The target is N5-carboxyaminoimidazole ribonucleotide mutase, an enzyme of purine biosynthesis in Escherichia coli. The site considered here is a largely helical surface, bordered by a strand and a loop near the amino terminus, and the binder is a nanobody of 121 residues. All structures and binding outcomes described are computed rather than measured.

Target sequence: SSRNNPARVAIVMGSKSDWATMQFAAEIFEILNVPHHVEVVSAHRTPDKLFSFAESAEENGYQVIIAGAGGAAHLPGMIAAKTLVPVLGVPVQSAALSGVDSLYSIVQMPRGIPVGTLAIGKAGAANAALLAAQILATHDKELHQRLNDWRKAQTDEVLENPDPRGAA

Starting binder sequence: QVQLVESGGGVVQPGRSLRLSCAASGFTDPPSIMGWYRQAPGKQRELVARIFLLLEYKNYADSVKGRFTISRDNSKNTMYLQMNSLKPEDTAVYYCAAKVIGIGTPYQDYWGQGTQVTVSS

Predicted structure:
């Protein structure tokens, strides 16, 4: 079905190749029924678009921005410098340094301009979306319940399959 | 072109089981969500079950929880709905659906042609 609600969160990434990682965040929002926007915003090739995106984020209704980038992963920090909307950074795995460069480029922000930084790769993307949802849920009881349901499903799956050698 | 082809429908007595299949083909981008919807005569189409393919999270309508199970066989690109303990109120045309999540605004929904399930004495 189509989504008619305005987006509450944005997922941005430096290139289309990052979508393989960042789509894990989008799927979390689909599971949780959180309206979201997805866009490629290249920090180095389209810096004016980056600044415009960041400066309009509050007007667009985004309460959290999830930003993924690999290598010289400057996108999350540059967005964070231009908006008060909280930015969660996802270091995308890179060929040269397996995402360690991505991680350091994102987490080592100077004092005063924070980026909340998640794990390298797909786990980080999923957890960024979960954390964004948790932030929204502090003032959204229905989303809070959907998060509880998601956690319960996760717990039940582990409890139902305790033997590591077990067949489904 | 994208195709979703349902099979496995039929007429069964209450309490019996059916297994629906949905064969998917023609996707250039893999779908993110696949699922089953149903529509009884004179009623609106409603969600029955869906699976979120990256995280393998499953979601069921309250009316079918505990009786229906959605699953997927990636090697055959086929989704299944195992329908146990069928009741007359399960009578409907069952549709396979898929959603591709894209960058920007292009969510694309795809639908099969449907398969009839009739539960009656």
């Amino acid at each position: 079905s189509s989504r008619n609600n305005p987006a509450r969160v944005a997922i941005v990434m430096g290139s289309k190749s990052d979508w393989a990682t960042m789509q894990f965040a989008a799927e979390i929002f689909e599971i949780l029924n959180v309206p979201h926007h997805v866009e490629v915003v290249s920090a180095h090739r389209t810096p004016d678009k980056l600044f415009s995106f960041a400066e309009s984020a509050e007007e667009n209704g985004y309460q959290v921005i999830i930003a993924g980038a690999g290598g010289a992963a400057h996108l999350p920090g540059m967005i964070a410098a231009k908006t008060l909307v909280p930015v969660l950074g996802v270091p995308v795995q890179s060929a040269a340094l397996s995402g360690v460069d991505s991680l350091y480029s994102i987490v080592q922000m100077p004092r005063g301009i924070p980026v909340g930084t998640l794990a390298i790769g797909k786990a980080g993307a999923a957890n960024a979306a979960l954390l964004a949802a948790q932030i929204l849920a502090t003032h959204d009881k229905e989303l809070h319940q959907r998060l509880n349901d998601w956690r319960k499903a996760q717990t039940d799956e582990v409890l139902e399959n305790p033997d590591p050698r077990g067949a489904a | 072109q994208v195709q979703l082809v349902e099979s496995g429908g039929g007429v069964v007595q209450p309490g019996r089981s059916l297994r629906l299949s949905c064969a998917a083909s023609g996707f250039t981008d893999p779908p993110s969500i696949m699922g089953w919807y149903r529509q009884a005569p004179g009623k609106q189409r409603e969600l029955v079950a869906r699976i979120f393919l990256l995280l393998e999270y499953k979601n069921y309508a309250d009316s079918v929880k505990g009786r229906f199970t959605i699953s997927r066989d990636n090697s055959k690109n086929t989704m299944y709905l195992q329908m146990n303990s069928l009741k007359p109120e399960d009578t409907a045309v069952y549709y396979c659906a898929a959603k591709v999540i894209g960058i920007g605004t292009p969510y694309q929904d795809y639908w099969g042609q449907g398969t009839q399930v009739t539960v009656s004495s």

In the starting design, the binder's CDR2 loop lays Phe52, Leu54, Leu55 and Tyr57 along the target helix that carries Gln23, Phe24, Glu27, Ile28, Glu30 and Ile31. CDR1 meets the same helix, while CDR3 reaches target Trp19 and the strand from Val38 to Val40. This design is the initial lead, and each variant is built on and compared with the current lead.

The first design makes the change Leu53→Lys in CDR2, where the leucine only grazes target Glu27. If the binder takes on this change, its predicted engagement with the target is enhanced, and the design becomes the current lead. Lys53 also just grazes Glu27, and binder Ile101 loses contact with target Glu30. A positive charge may suit this acidic helix, but the contacts do not explain the gain.

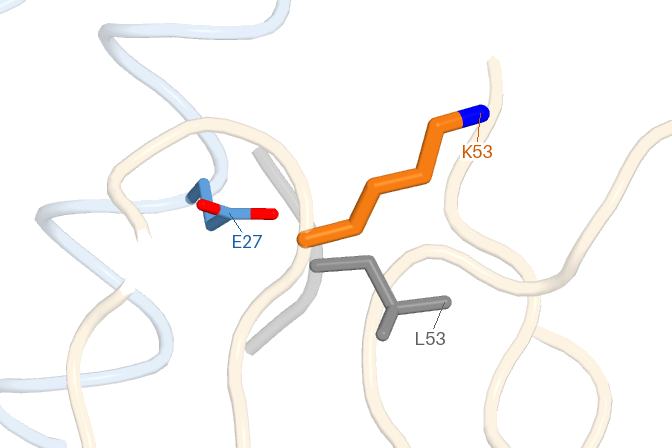
Leu53→Lys beside target Glu27, with the old side chain in gray, the new one in orange and target residues in blue. Each close-up shows one of several predicted models, with close polar atoms joined by dashes; some don't hold up in repeat predictions, and the text doesn't count them.

The next design combines Phe52→Arg, Ile103→Ser and Thr105→Glu. Phe52 rests on target Glu27, Glu30 and Ile31, Ile103 covers target Trp19 and the strand, and Thr105 has no lasting contact. Upon these changes, the complex is predicted to form far less readily. The binder cannot be placed reliably, plausibly because nonpolar packing is removed from CDR2 and CDR3 at once.

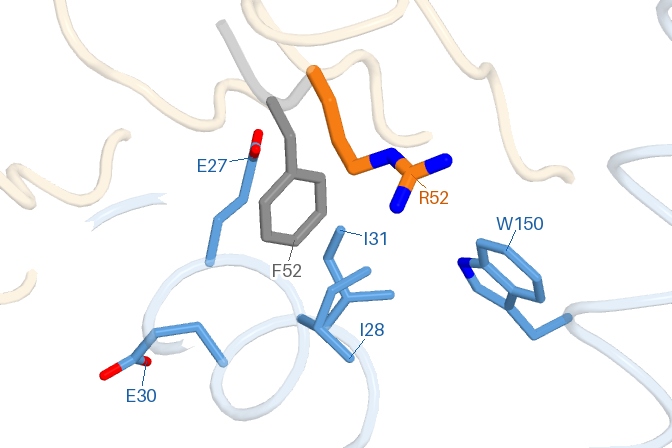
Phe52→Arg among target Glu27, Ile28, Glu30, Ile31 and Trp150.

Phe52→Arg is also evaluated with Lys53→Pro and Tyr57→Phe. Phe52 lies on the target helix, Lys53 brushes it, and Tyr57 contacts target Ile31 and Trp150. This binder is expected to bind far more weakly than the current lead. No dependable pose emerges. Arginine may fit poorly against Ile31, or proline may distort the loop, but their effects cannot be separated.

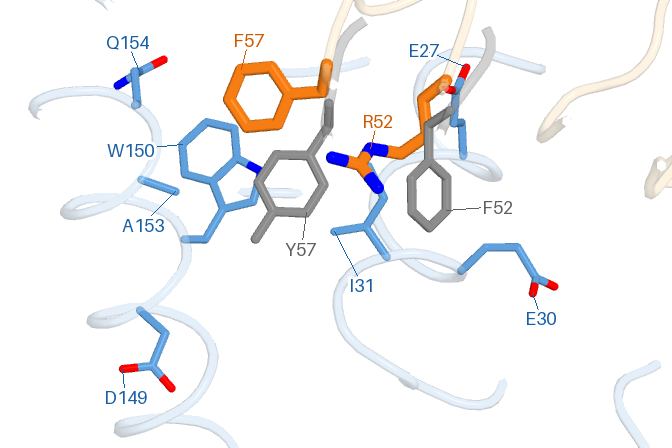
Phe52→Arg and Tyr57→Phe near target Glu27, Glu30, Ile31, Trp150 and Ala153.

Ile33→Arg, Leu54→Pro and Thr105→Asp alter all three loops. Ile33 touches target Glu30, Leu54 sits against target Gln23, Phe24 and Glu27, with a backbone hydrogen bond to the last, and Thr105 has no steady partner. Placed in the current lead, these changes shift predicted binding very unfavorably. The binding geometry becomes uncertain. Proline lacks an amide hydrogen, so disruption of that backbone bond is one possible cause.

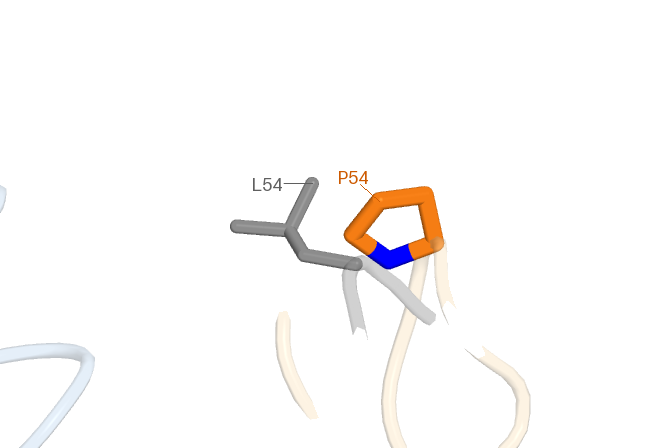
Leu54→Pro, with the old binder superimposed on the new pose.

Another design carries Lys53→Ile, Ile101→Leu and Ile103→Val. In the lead, Lys53 skims target Glu27, Ile101 contacts target Trp19, and Ile103 spans Trp19 and the strand. Per the model, the combination probably boosts affinity, and it becomes the current lead. Leu101 forms a backbone hydrogen bond to Trp19 and extends its packing to target Gln23, Ala26, Glu27 and Glu30. Val103 keeps its predecessor's partners and adds target Met13, while Ile53 remains peripheral. Leucine branches farther from the backbone than isoleucine and may fit the helix better, although no change is tested alone.

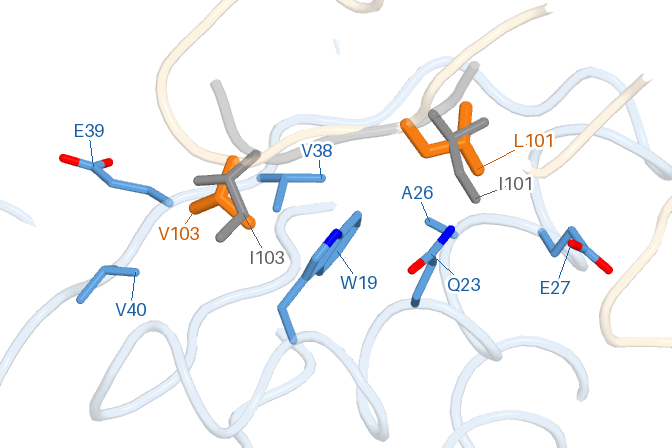
Ile103→Val and Ile101→Leu with target Trp19, Gln23, Ala26, Glu27 and Val38 to Val40.

Within CDR3, Gly104→Asn, Tyr107→Asp and Asp109→Glu come together. Gly104 brushes target Val38, Tyr107 lies against target Glu30 and His36 and hydrogen bonds to the histidine, and Asp109 has no regular contact. The predicted effect on binding is about neutral, so the lead stands. Asn104 makes a backbone-to-backbone hydrogen bond with Val38, and Asp107 forms a salt bridge with target Arg3. These gains may be offset by repulsion between Asp107 and Glu30 and by the loss of binder Leu101's bond to target Trp19.

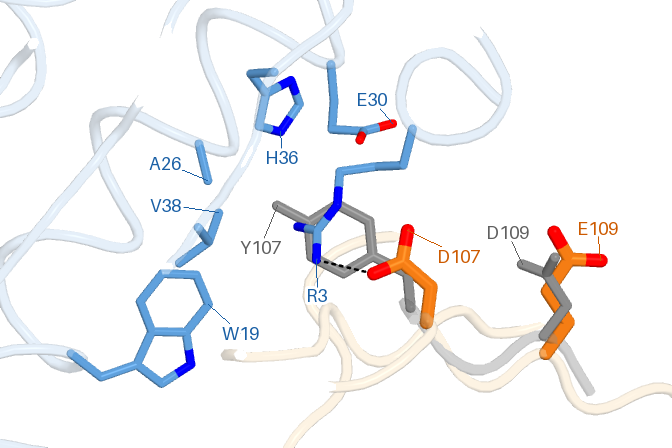
Tyr107→Asp and Asp109→Glu, with target residues including Arg3, Glu30 and His36.

The single change Leu54→Asn replaces the leucine lying on target Gln23, Phe24 and Glu27. If the binder adopts it, modelled engagement is impaired. Asn54 adds hydrogen bonds to Gln23 and Glu27 and still meets Phe24, but binder Phe52 loses its contact with Glu27. Polar groups must shed water to bond at an interface, so in this background the new bonds may not repay the lost nonpolar packing.

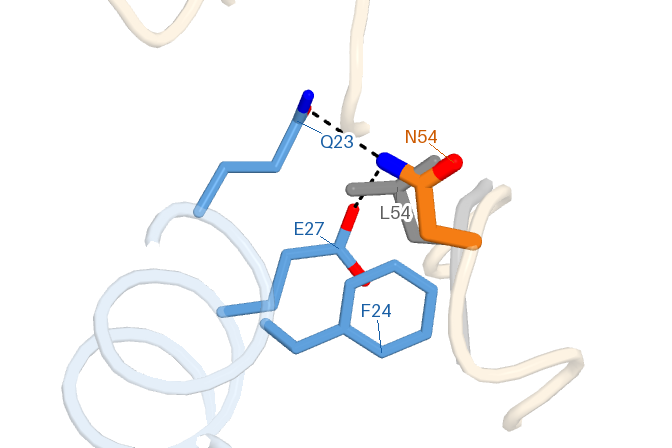
Leu54→Asn against target Gln23, Phe24 and Glu27.

The following design joins Ser32→Asn and Gly102→Lys to Gly104→Asn and Tyr107→Asp. Ser32 hydrogen bonds to target Gln23, both glycines skim target Val38, Gly102 also skims Trp19, and Tyr107 contacts target Glu30 and His36. Upon these changes, the complex is predicted to form slightly more readily, and all four pass into the current lead. Asn32 bonds to target Glu27 as well as Gln23, Asp107 pairs with target Arg3 while lying near Glu30, and Lys102 and Asn104 make only marginal contact. The longer reach of Asn32 may supply the small gain, but it is not isolated.

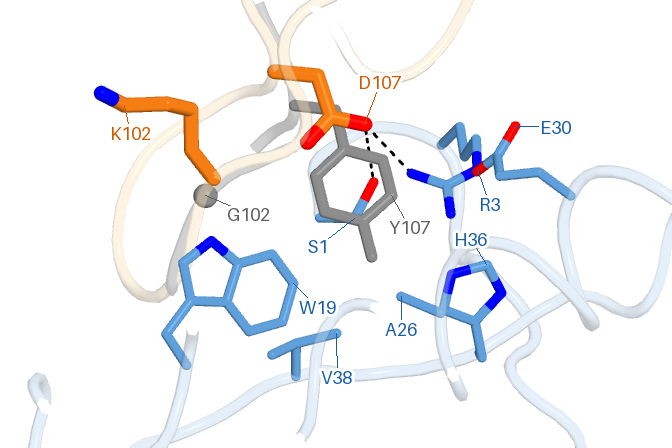
Tyr107→Asp and Gly102→Lys near target Arg3, Trp19, Glu30, His36 and Val38.

Ile53→Leu, Lys58→Pro and Asn104→Gly come next. Ile53 now has a backbone hydrogen bond to target Glu27, Lys58 has no stable contact, and Asn104 lightly touches the target strand. Placed in the current lead, the changes leave predicted binding about where it was and are not kept. Leu53 only brushes Glu27, and binder Asp107 loses its salt bridge, which suggests that neither interaction is decisive.

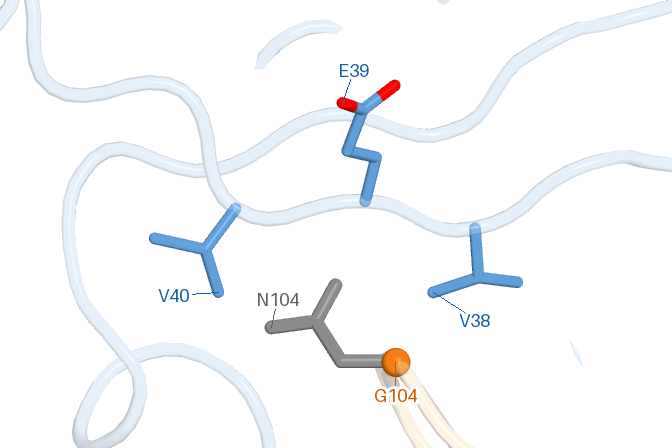
Asn104→Gly beside target Val38, Glu39 and Val40.

A further design combines Phe52→Tyr, Leu54→Asn, Asp107→Asn and Gln108→Asp. The first two residues lie on the target helix, Asp107 pairs with target Arg3, and Gln108 has no steady partner. Per the model, affinity is probably little altered, and the lead is retained. Tyr52 contacts target Glu30 and Ile31, and Asn54 again bonds to target Gln23 and Glu27. Its earlier penalty is not apparent, perhaps because the background differs or because neutral Asn107 relieves repulsion from Glu30.

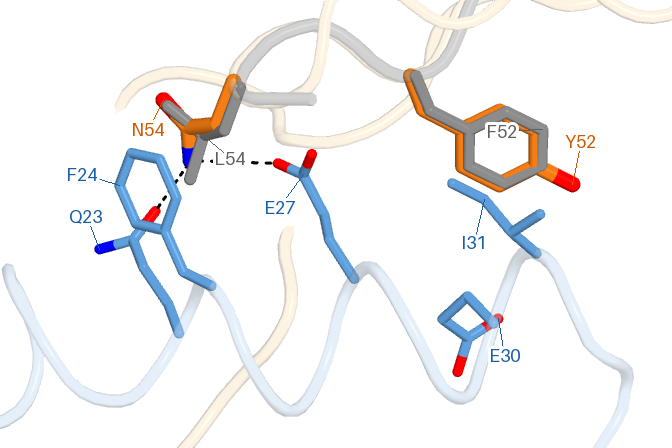
Leu54→Asn and Phe52→Tyr along target Gln23, Phe24, Glu27, Glu30 and Ile31.

On its own, Asn104→Gly removes a side chain that hardly reaches target Val38, Glu39 and Val40. The computed effect on binding is essentially neutral, and the lead keeps asparagine. Gly104 grazes Val38, and the salt bridge from binder Asp107 to target Arg3 disappears again. Both the side chain and the bridge therefore seem dispensable.

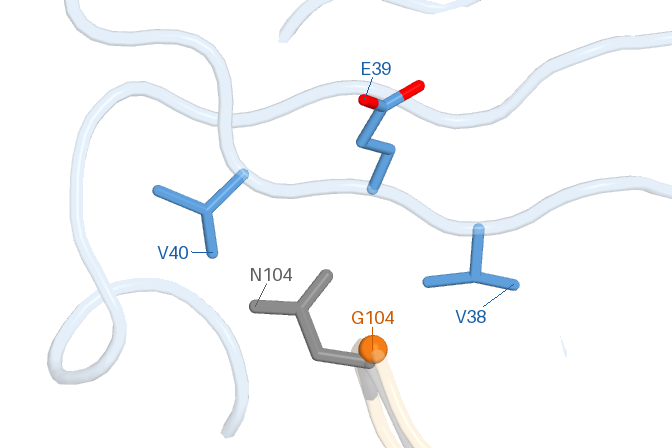
Asn104→Gly with target residues Val38 to Val40.

Phe52→Met, Leu101→Tyr and Asn104→Tyr are then made together. Phe52 covers target Glu27, Glu30 and Ile31, Leu101 sits against target Trp19, Ala26 and Glu30, and Asn104 skirts the strand. If the binder takes on these changes, its predicted engagement is greatly impaired. Met52 retains Glu30 and Ile31, and Tyr104 reaches target Lys16 and Val40. However, Tyr101 lacks leucine's backbone bond to Trp19, and binder Val103 loses target Val38 and Glu39. The bulky rings may push CDR3 out of its seat.

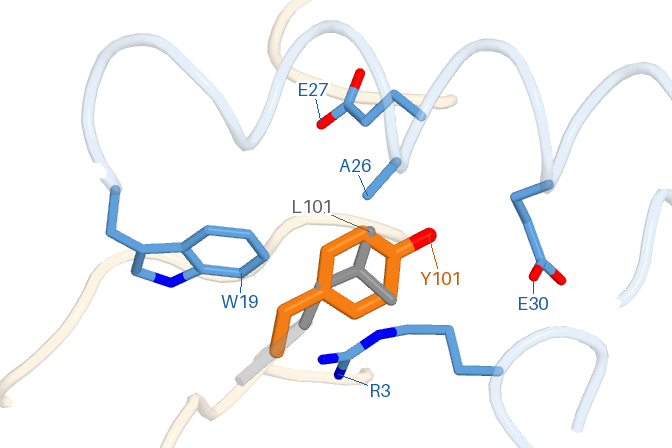
Leu101→Tyr among target Arg3, Trp19, Ala26, Glu27 and Glu30.

Phe52→Ile exchanges the ring on target Glu27, Glu30 and Ile31 for a branched aliphatic group. Upon this change, the modelled complex forms about as readily, and the lead stays. Ile52 keeps Glu27 and Ile31, while binder Arg50 gains a hydrogen bond to the backbone of target Glu30. Aromaticity appears unnecessary here.

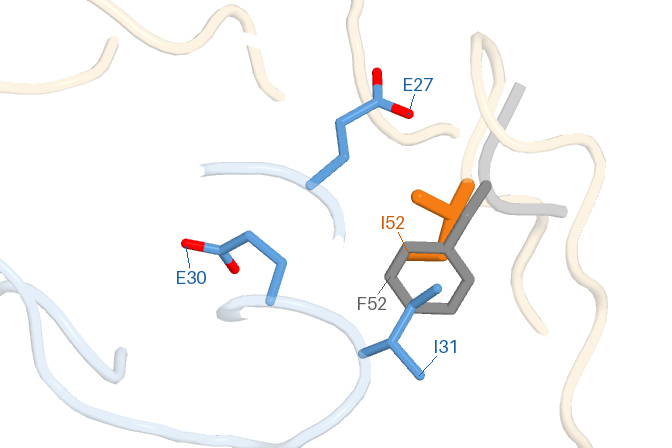
Phe52→Ile against target Glu27, Glu30 and Ile31.

Phe52→Arg, Ile53→Lys, Lys99→Tyr and Asn104→Ile are evaluated as a set. Phe52 and the backbone of Ile53 engage the target helix, whereas Lys99 and Asn104 only brush target Glu30 and the strand, respectively. This binder is predicted to bind far more weakly than the current lead. It has no trustworthy pose, like the other designs containing Arg52. That pattern casts suspicion on a charged group beside target Ile31, although arginine is never introduced alone.

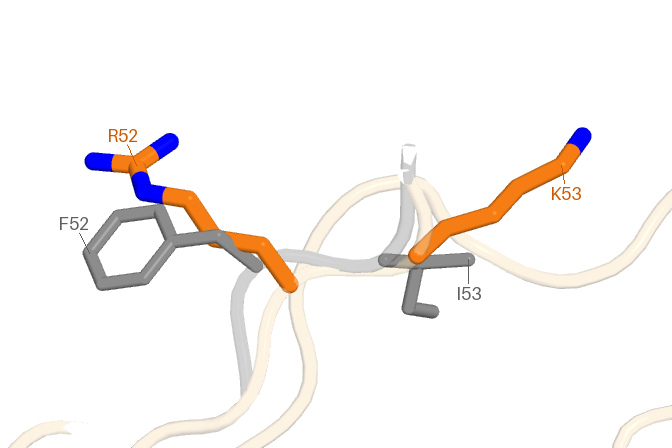
Phe52→Arg and Ile53→Lys, with the old binder overlaid on the new pose.

Asn104→Gly, Thr105→Arg and Asp109→Glu affect one residue at the edge of the target strand and two without lasting contacts. Placed in the current lead, they leave computed binding much as it was and are not carried forward. Gly104 bonds backbone to backbone with target Val38, and binder Asp107 loses its salt bridge. Arg105 and Glu109 find no steady partners, which probably explains why they are tolerated.

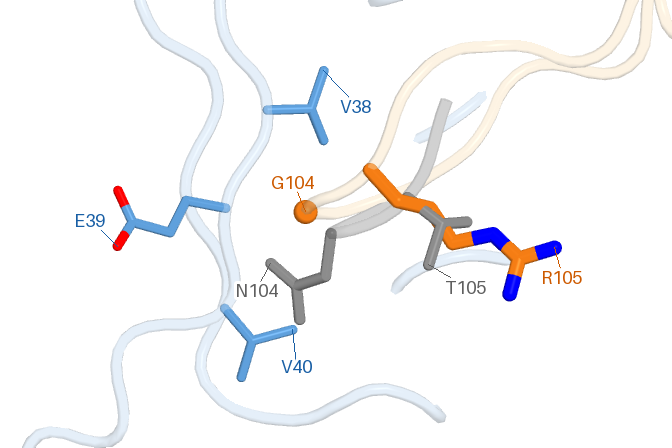
Asn104→Gly and Thr105→Arg near target Val38, Glu39 and Val40.

Phe52→Leu again replaces the ring that meets target Glu27, Glu30 and Ile31. Per the model, it probably makes little difference to affinity, and the lead is unchanged. Leu52 holds Glu27 and Ile31, and binder Arg50 bonds to the Glu30 backbone, although binder Leu55 loses contact with Ile31. The agreement with isoleucine suggests that nonpolar bulk matters more than exact shape.

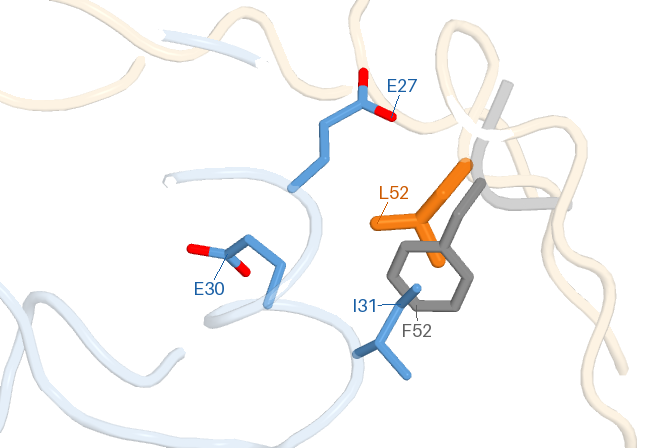
Phe52→Leu against target Glu27, Glu30 and Ile31.

Another design carries Asn32→His, Leu54→Tyr, Leu55→His and Pro106→Asp. Asn32 bonds to target Gln23 and Glu27, the leucines together cover target Gln23, Phe24, Glu27, Ile28 and Ile31, and Pro106 has no stable contact. The predicted effect on binding is negative. His32 loses the bond to Glu27, Asp106 skims target Arg3, and Tyr54 and His55 keep the leucines' partners. The lost bond may matter, or the more polar rings may suit this hydrophobic patch less well.

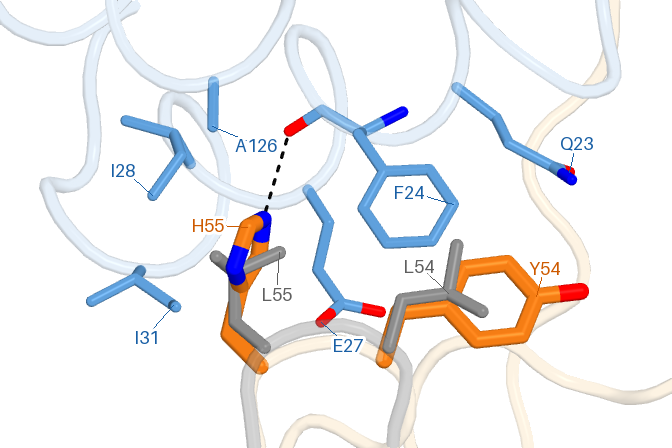
Leu55→His and Leu54→Tyr with target Gln23, Phe24, Glu27, Ile28, Ile31 and Ala126.

The binder changes Pro30→Asp, Lys58→Pro and Asn104→Gly involve two residues without steady contacts and one that skims the target strand. If the binder takes them on, its predicted engagement is roughly preserved, and the lead remains. Asp30 and Pro58 stay off the interface, Gly104 brushes target Val38, and binder Leu55 gains contact with target Trp150. The peripheral location of these changes probably accounts for the result.

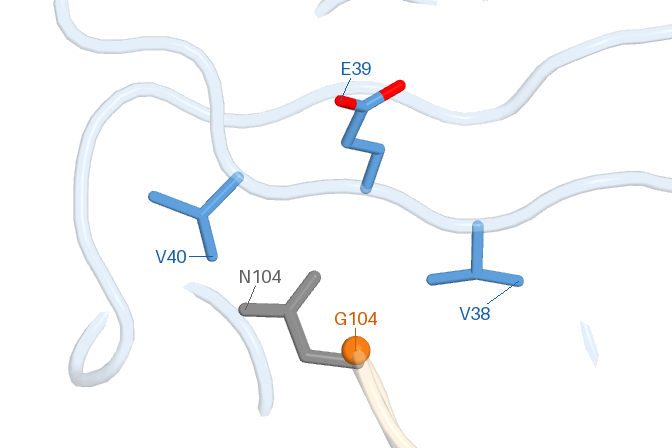
Asn104→Gly alongside target Val38, Glu39 and Val40.

The best design overall is the lead that differs from the start by Ser32→Asn, Leu53→Ile, Ile101→Leu, Gly102→Lys, Ile103→Val, Gly104→Asn and Tyr107→Asp. It ranks far above the start in predicted binding, and its interface is modelled with confidence.

Its sequence is: QVQLVESGGGVVQPGRSLRLSCAASGFTDPPNIMGWYRQAPGKQRELVARIFILLEYKNYADSVKGRFTISRDNSKNTMYLQMNSLKPEDTAVYYCAAKVLKVNTPDQDYWGQGTQVTVSS

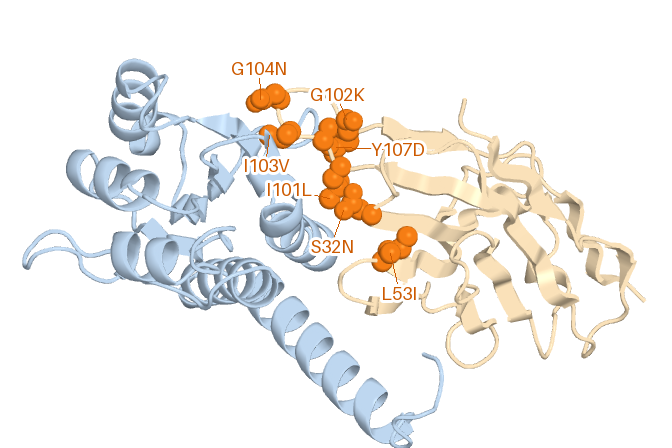
The whole final complex, with the target in pale blue, the binder in pale orange and side chains that differ from the start as orange spheres.

Against this target, the predictions favor two mainly nonpolar contact regions. In CDR2, they favor phenylalanine, isoleucine or leucine at position 52 and leucines at 54 and 55, with the loop's backbone hydrogen bonded to target Glu27 and with Tyr57 resting on target Ile31 and Trp150. In CDR3, they favor modest aliphatic side chains, with Leu101 between target Trp19 and the helix and Val103 between Trp19 and the strand. Binder Asn32 may add a little through hydrogen bonds to target Gln23 and Glu27, whereas binder positions 30, 58, 105 and 109 tolerate change and the salt bridge to target Arg3 appears optional.

The predictions disfavor designs containing arginine at binder position 52, proline at 54, tyrosine at 101 or serine at 103, though each was seen only alongside other changes. They also suggest caution with polar replacements at 54 and 55, where added hydrogen bonds bring no predicted advantage over leucine's nonpolar packing.